Engineer: What is the target, and where is the site?

Analyst: It is a transporter, or possibly one domain of it. The site combines helical surface with loops, including the stretch near the N-terminus. All structures and binding outcomes here are computed, not measured.

Engineer: The target sequence is: MNQQPNNPLHGLSLEKILTRLVEHFGWDGLYEQIRINCFSNDPSIKSSLKFLRKTQWARDKVEALYIRTFS

The starting nanobody is: QVQLVESGGGLVQAGGSLRLSCAASRRNAILVSIAWFRQAPGKEREFVAKISLLRGGTTYGDSVKGRFTISRDKGKNTVYLQMDSLKPEDTAVYYCAADAVPLDSPTFEFYYYWGQGTQVTVSS

Co-folded model of the target and the binder:
């Protein structure tokens, strides 16, 4: 089912989005989907959130992957 | 997958304003961001502005910062570029471009789509 138009991310924090992606893919699988160093080099939710909060293009990729995966 | 149609270009005097529209249509794709680029004759294509369609968030090229504003229409995939305090050096063909993820692909990949362009001419 496709939830593209009106922000299927509504009410979801970036932390919840990332946590669910890590639960679904694992860190290795997540890195295979989005080649961001913080997902492969000593990855953690905390360190990844720090990077994602600063980096719009990376946030866009993570949010797009969430929509594609769970919608 | 994604089609982009620019409109709103035209002739305007220096110091004037113009609003460009980028109407995006999509089929089986997540539309992630829309950006404006411009290209004057004999020059390289230049980044103008970008807006994320997921959570909002805008980025501007240095040459237009403070004069141009990118925005989107709620409930539609239409993005606007409000251009104020126009200068002759803003004369160019303006293109919208979209970054999108196809839903009917087995892999998670970003694809970039371009509109046909709309001419903006700023006379002195």
């Amino acid at each position: 089912m496709n939830q593209q138009p009106n922000n299927p991310l509504h009410g979801l924090s970036l932390e919840k989005i990332l946590t669910r992606l890590v639960e679904h893919f694992g860190w290795d699988g997540l890195y295979e989907q989005i080649r961001i160093n913080c997902f492969s080099n000593d990855p953690s939710i905390k360190s990844s959130l720090k990077f994602l909060r600063k980096t719009q293009w990376a946030r866009d990729k993570v949010e797009a992957l969430y929509i594609r995966t769970f919608s | 997958q994604v089609q982009l149609v620019e409109s709103g270009g035209g002739l305007v005097q220096a110091g004037g304003s113009l609003r460009l529209s980028c109407a995006a249509s999509r089929r089986n794709a997540i539309l992630v961001s829309i950006a404006w680029f411009r290209q004057a004759p004999g020059k390289e294509r230049e980044f103008v502005a970008k807006i994320s369609l997921l959570r909002g968030g805008t980025t501007y090229g240095d040459s237009v910062k403070g004069r141009f504003t990118i925005s989107r229409d709620k409930g539609k995939n239409t993005v606007y570029l409000q251009m104020d305090s126009l200068k002759p050096e803003d004369t160019a063909v303006y293109y919208c471009a979209a970054d999108a993820v196809p839903l009917d692909s087995p892999t998670f990949e970003f694809y970039y789509y371009w509109g046909q362009g709309t001419q903006v001419t700023v006379s002195s």

Numbering runs sequentially along each chain. What touches what?

Analyst: The binder's CDR1 and CDR2 meet the target helix running from Asp60 to Arg68. CDR3 reaches that helix too, along with target Ile34.

Engineer: Hypothetically, would S52R with F108H make binding worse or better?

Analyst: Far worse, by prediction. Binder Ser52 hydrogen-bonds to target Asp60, while Phe108 rests against target Ile34, Ala64, Leu65 and Arg68. The variant has no reliable placement. Polar histidine may suit that largely greasy patch poorly, but this trial cannot separate the changes.

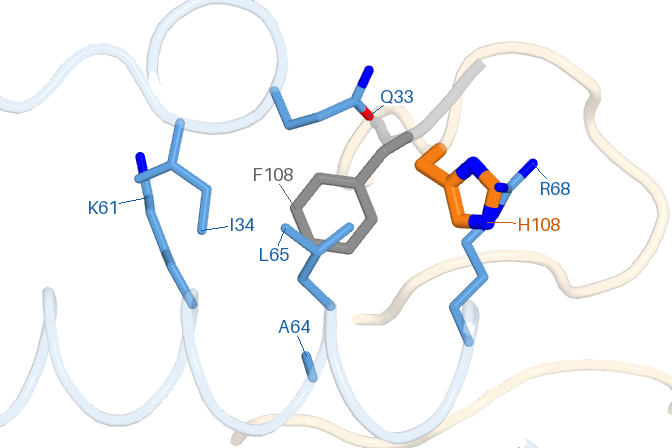
F108H laid onto the earlier pose near target Ile34, Ala64 and Leu65, with the old side chain gray, the new orange and target residues blue. Dashes in these pictures mark polar contacts in a single prediction; a bond that most other predictions lack is treated as absent in the text.

Engineer: Does the R26L, L103R variant gain or lose affinity?

Analyst: It gains predicted affinity and becomes the running best. Position 103 trades leucine's contact with target Arg68 for arginine's hydrogen bond to the target's Ser71 backbone, and binder Phe108 leaves Arg68. Position 26 has no lasting contact either way, so the new bond is a plausible but unproven cause.

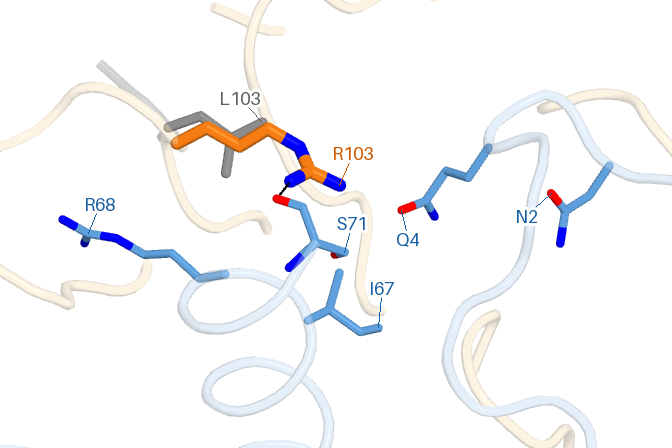
L103R with target Ile67, Arg68 and Ser71.

Engineer: True or false: I30P would favor binding.

Analyst: False; it is predicted to disfavor binding heavily. Binder Ile30 lies against target Ile67 and Arg68, and with proline the complex cannot be placed confidently. Proline may shorten that reach or distort CDR1.

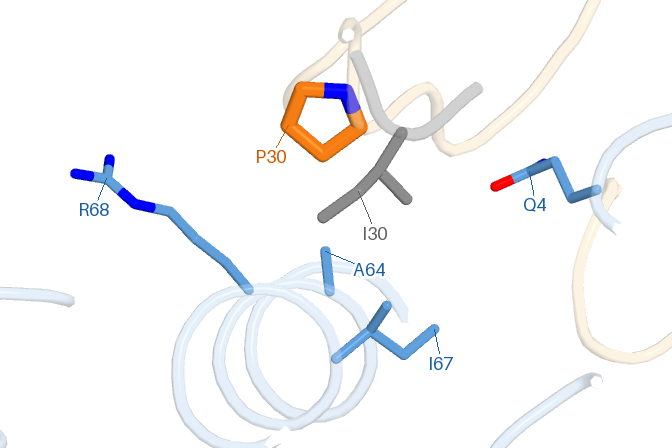
I30P laid onto the earlier pose beside target Ile67 and Arg68.

Engineer: Would L31I with L54S be a stronger or weaker candidate?

Analyst: Much weaker, the predictions suggest. Binder Leu31 has no consistent contact, but Leu54 sits against target Asp60, Glu63 and Ala64. The variant's position is uncertain. Small, polar serine probably leaves that surface uncovered, though L31I may contribute.

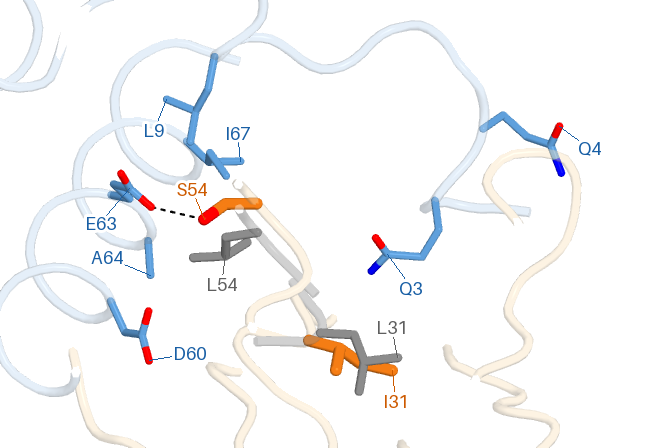
L54S and L31I with target Asp60, Glu63, Ala64 and Ile67.

Engineer: Is binding impaired by R103L, S105T and T107E?

Analyst: Yes, predicted binding is impaired. Leu103 returns to target Arg68, giving up the Ser71 bond. Binder positions 105 and 107 keep their backbone hydrogen bonds to Arg68, and Pro106 adds one. The lost Ser71 bond may matter, but so may either substitution nearby.

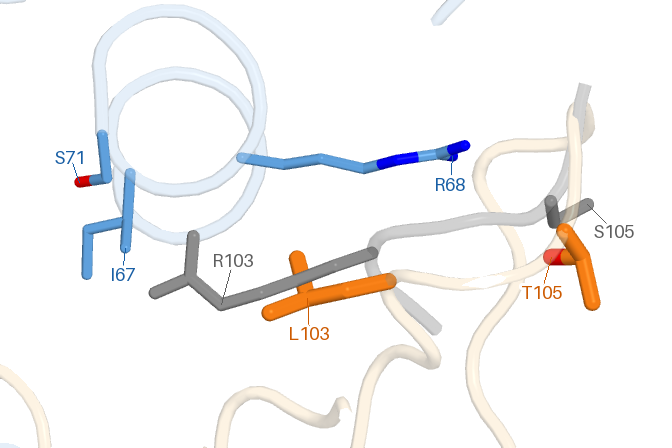
R103L and S105T with target Ile67, Arg68 and Ser71.

Engineer: Would S52A make binding worse or better?

Analyst: Neither; the prediction is about level, so Ser52 stays. Alanine loses the hydrogen bond to target Asp60 and touches target Gln56 instead. That bond appears dispensable, or the new contact compensates.

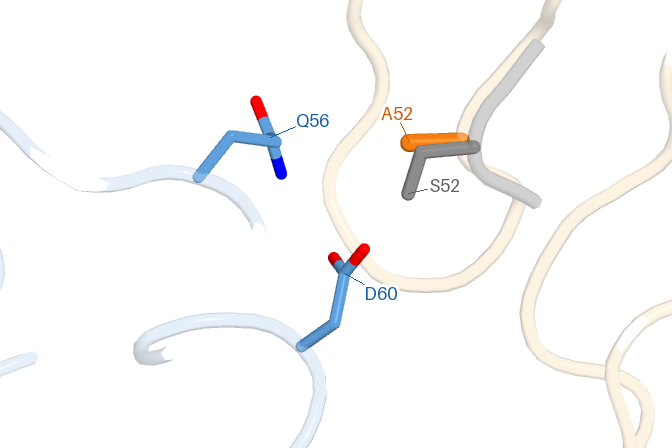
S52A with target Gln56 and Asp60.

Engineer: Tell me whether S52R alone gains or loses affinity.

Analyst: It gains predicted affinity and is carried forward. Arginine gives up serine's Asp60 bond, but both lies along target Gln56 and hydrogen-bonds to it, which may be its advantage over alanine. Binder Leu54 shifts from target Asp60 to Ile67. This also casts suspicion on F108H in the first trial, although the background differs.

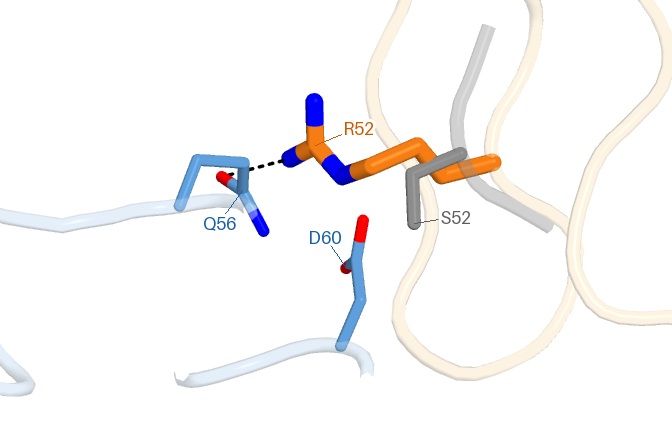
S52R with target Gln56 and Asp60.

Engineer: True or false: R52S, R103L and E109V together would favor binding.

Analyst: False; the predicted loss is large. Removing both arginines costs the bonds to target Gln56 and Ser71, and binder Pro102 loses its backbone bond to target Arg68. Several starting contacts return, apparently without compensating. Position 109 stays clear of the interface.

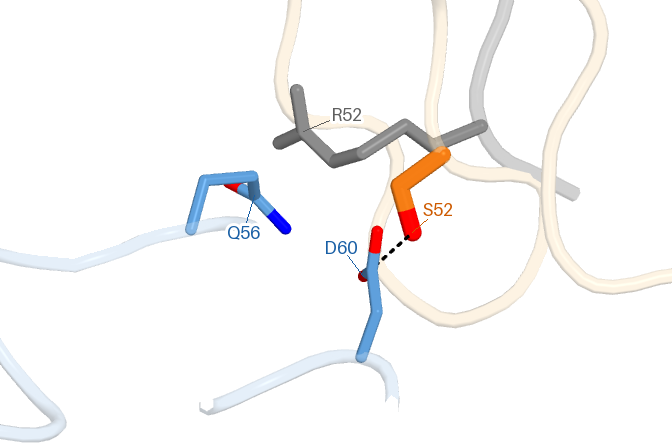
R52S with target Gln56 and Asp60.

Engineer: Would S105G, P106S and F110Y make a stronger or weaker candidate?

Analyst: A far weaker one, by prediction. In the running best, Ser105's backbone bonds to target Arg68, Pro106 grazes it, and Phe110 covers target Lys61 and Ala64. No dependable arrangement emerges for the variant. Glycine and the loss of proline could loosen CDR3, or tyrosine's hydroxyl could fit poorly.

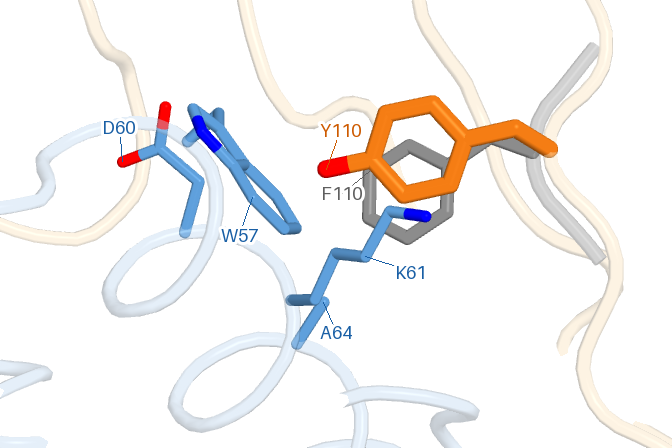
F110Y with target Asp60, Lys61 and Ala64.

Engineer: Is binding impaired by I30F, P102L and S105T?

Analyst: Yes, severely in the prediction. Binder Ile30 touches target Ile67 and Arg68, while the backbones of Pro102 and Ser105 bond to Arg68. The variant has no trustworthy placement. Proline may hold CDR3 in shape, but any of the three could be responsible.

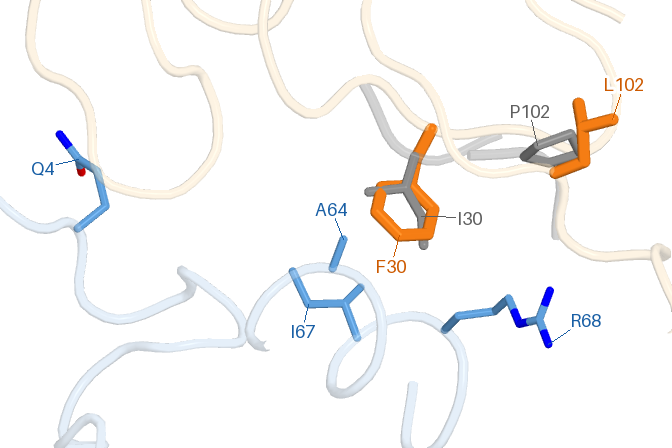
I30F and P102L with target Ala64, Ile67 and Arg68.

Engineer: Would I30Y, R55I and S105Y make binding worse or better?

Analyst: Far worse, as modelled. Binder Arg55 forms a salt bridge with target Glu63 and a hydrogen bond to the target's Leu12 backbone; isoleucine's side chain can make neither. The tyrosines might also crowd target Arg68. With the placement uncertain, the cause stays open.

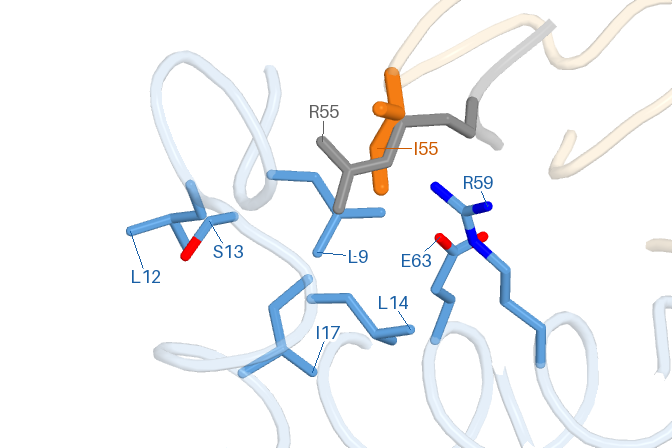
R55I with target Leu9, Leu12 and Glu63.

Engineer: Does the I30F, G57P, T107V variant gain or lose affinity?

Analyst: It gains predicted affinity and becomes the running best. Phe30 keeps target Ile67 and Arg68 and adds Ala64. Pro57 brushes target Gln56, where glycine had no steady contact. Val107 retains the backbone bond to Arg68, which binder Val101 and Phe108 now also touch. Broader nonpolar contact may explain the gain, though no change is isolated.

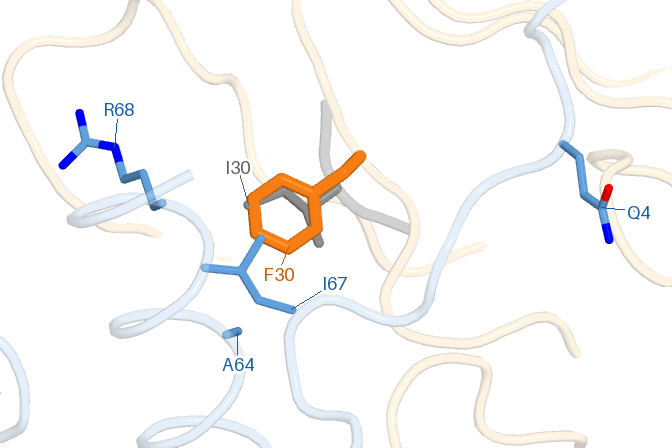
I30F with target Ala64, Ile67 and Arg68.

Engineer: True or false: L54I, D99E and S105T would favor binding.

Analyst: True, by prediction, and all three are kept. Ile54 loses leucine's contact with target Glu63 and backbone bond to Asn7, but joins target Leu9 to Ala64 and Ile67, a plausibly better hydrophobic fit. Position 99 makes no persistent contact, and Thr105 preserves the Arg68 bond. With I30F and S105T both accommodated, P102L becomes the likeliest cause of that earlier loss.

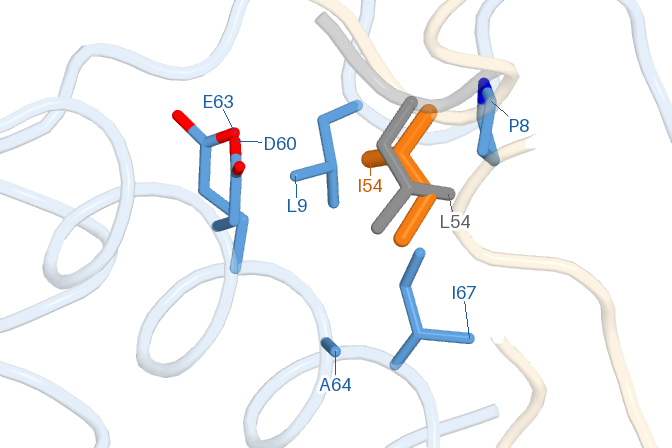
L54I with target Leu9, Glu63, Ala64 and Ile67.

Engineer: Would R52Y, L53V and F108N give a stronger or weaker candidate?

Analyst: Much weaker, in the model. By now binder Arg52 forms a salt bridge with target Asp60, which tyrosine cannot. Leu53 only skims the target's N-terminal loop, while Phe108 covers target Ile34, Lys61, Ala64 and Leu65. The variant cannot be positioned reliably, perhaps because both the charge and the ring are gone.

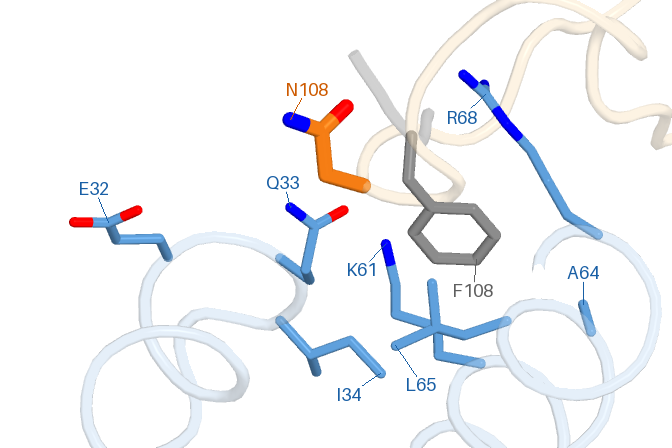
F108N laid onto the earlier pose near target Ile34, Lys61, Ala64 and Leu65.

Engineer: Is binding impaired by L26F, V107Q and F108Q?

Analyst: Yes, the predicted impairment is large. Phe26 turns a glancing contact with target Asn2 into a closer one with a backbone bond. Gln107 abandons target Arg68 for Gln33, and binder Val101 also leaves Arg68. Gln108 hydrogen-bonds to target Gln33 and the backbones of Lys61 and Leu65, but loses Ile34. New polar bonds seemingly cannot replace the buried ring and the hold on Arg68.

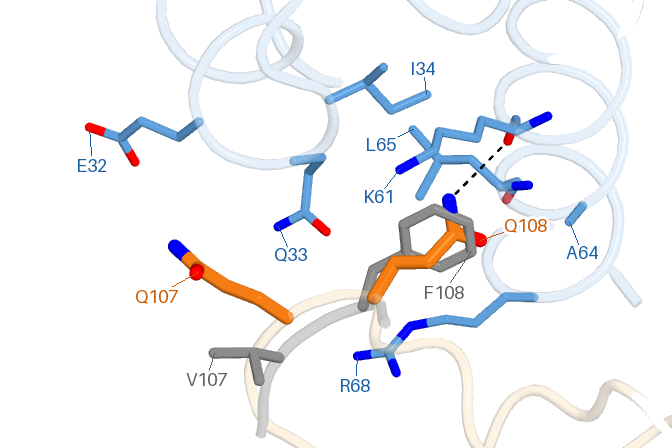
F108Q and V107Q with target Gln33, Ile34, Lys61, Leu65 and Arg68.

Engineer: Would L53F, R103T and F108P make binding worse or better?

Analyst: Far worse, computationally, with no convincing placement. Phe53 adds bulk where leucine hardly meets the target, Thr103 is probably too short to reach target Ser71, and Pro108 removes the ring beside target Ile34 and Leu65. Their shares of the loss are unknown.

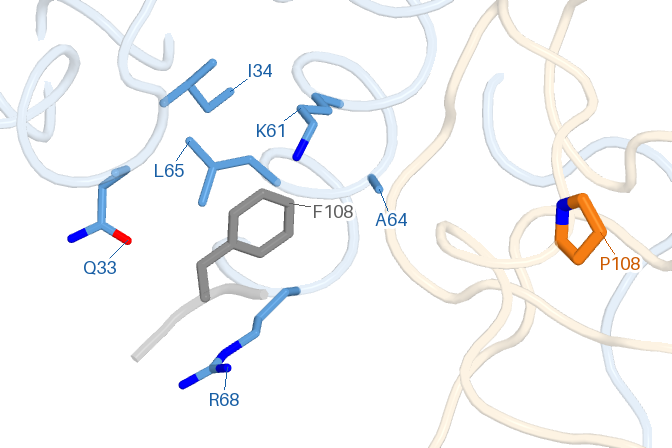
F108P laid onto the earlier pose near target Ile34, Ala64 and Leu65.

Engineer: Which design is best overall?

Analyst: The one carrying R26L, I30F, S52R, L54I, G57P, D99E, L103R, S105T and T107V. It is predicted to bind far better than the start, with a confidently modelled interface.

Its sequence is: QVQLVESGGGLVQAGGSLRLSCAASLRNAFLVSIAWFRQAPGKEREFVAKIRLIRGPTTYGDSVKGRFTISRDKGKNTVYLQMDSLKPEDTAVYYCAAEAVPRDTPVFEFYYYWGQGTQVTVSS

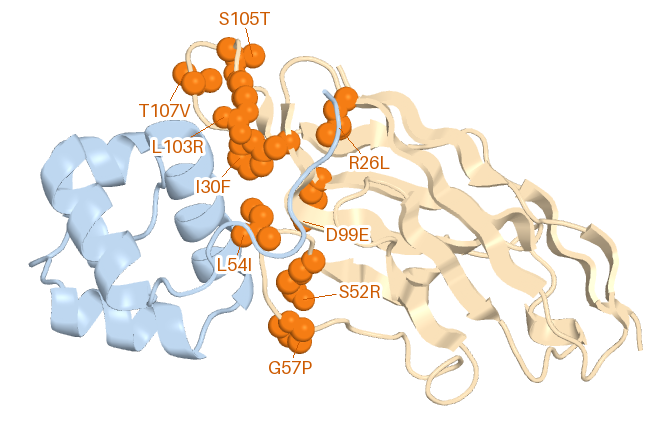
The whole final complex, target pale blue and binder pale orange, with side chains that differ from the start as orange spheres.

Engineer: So what does this target want from a binder?

Analyst: The predictions favor hydrophobic side chains along the target helix: binder Phe30 and Ile54 at Ala64 and Ile67, Phe108 at Ile34 and Leu65, and Phe110 at Lys61. Around these, they favor arginines: binder Arg52 for target Gln56 and Asp60, Arg55 for Glu63 and the Leu12 backbone, and Arg103 for the Ser71 backbone. Target Arg68 is held by the binder's backbone at Pro102, Thr105 and Val107, so CDR3's shape probably matters as much as its side chains.

They disfavor proline at binder position 30. Variants that replace Phe108 or Pro102, put serine at 54, or remove those arginines also fare worse, though always with other changes alongside. Avoid trading hydrophobic cover for extra hydrogen bonds.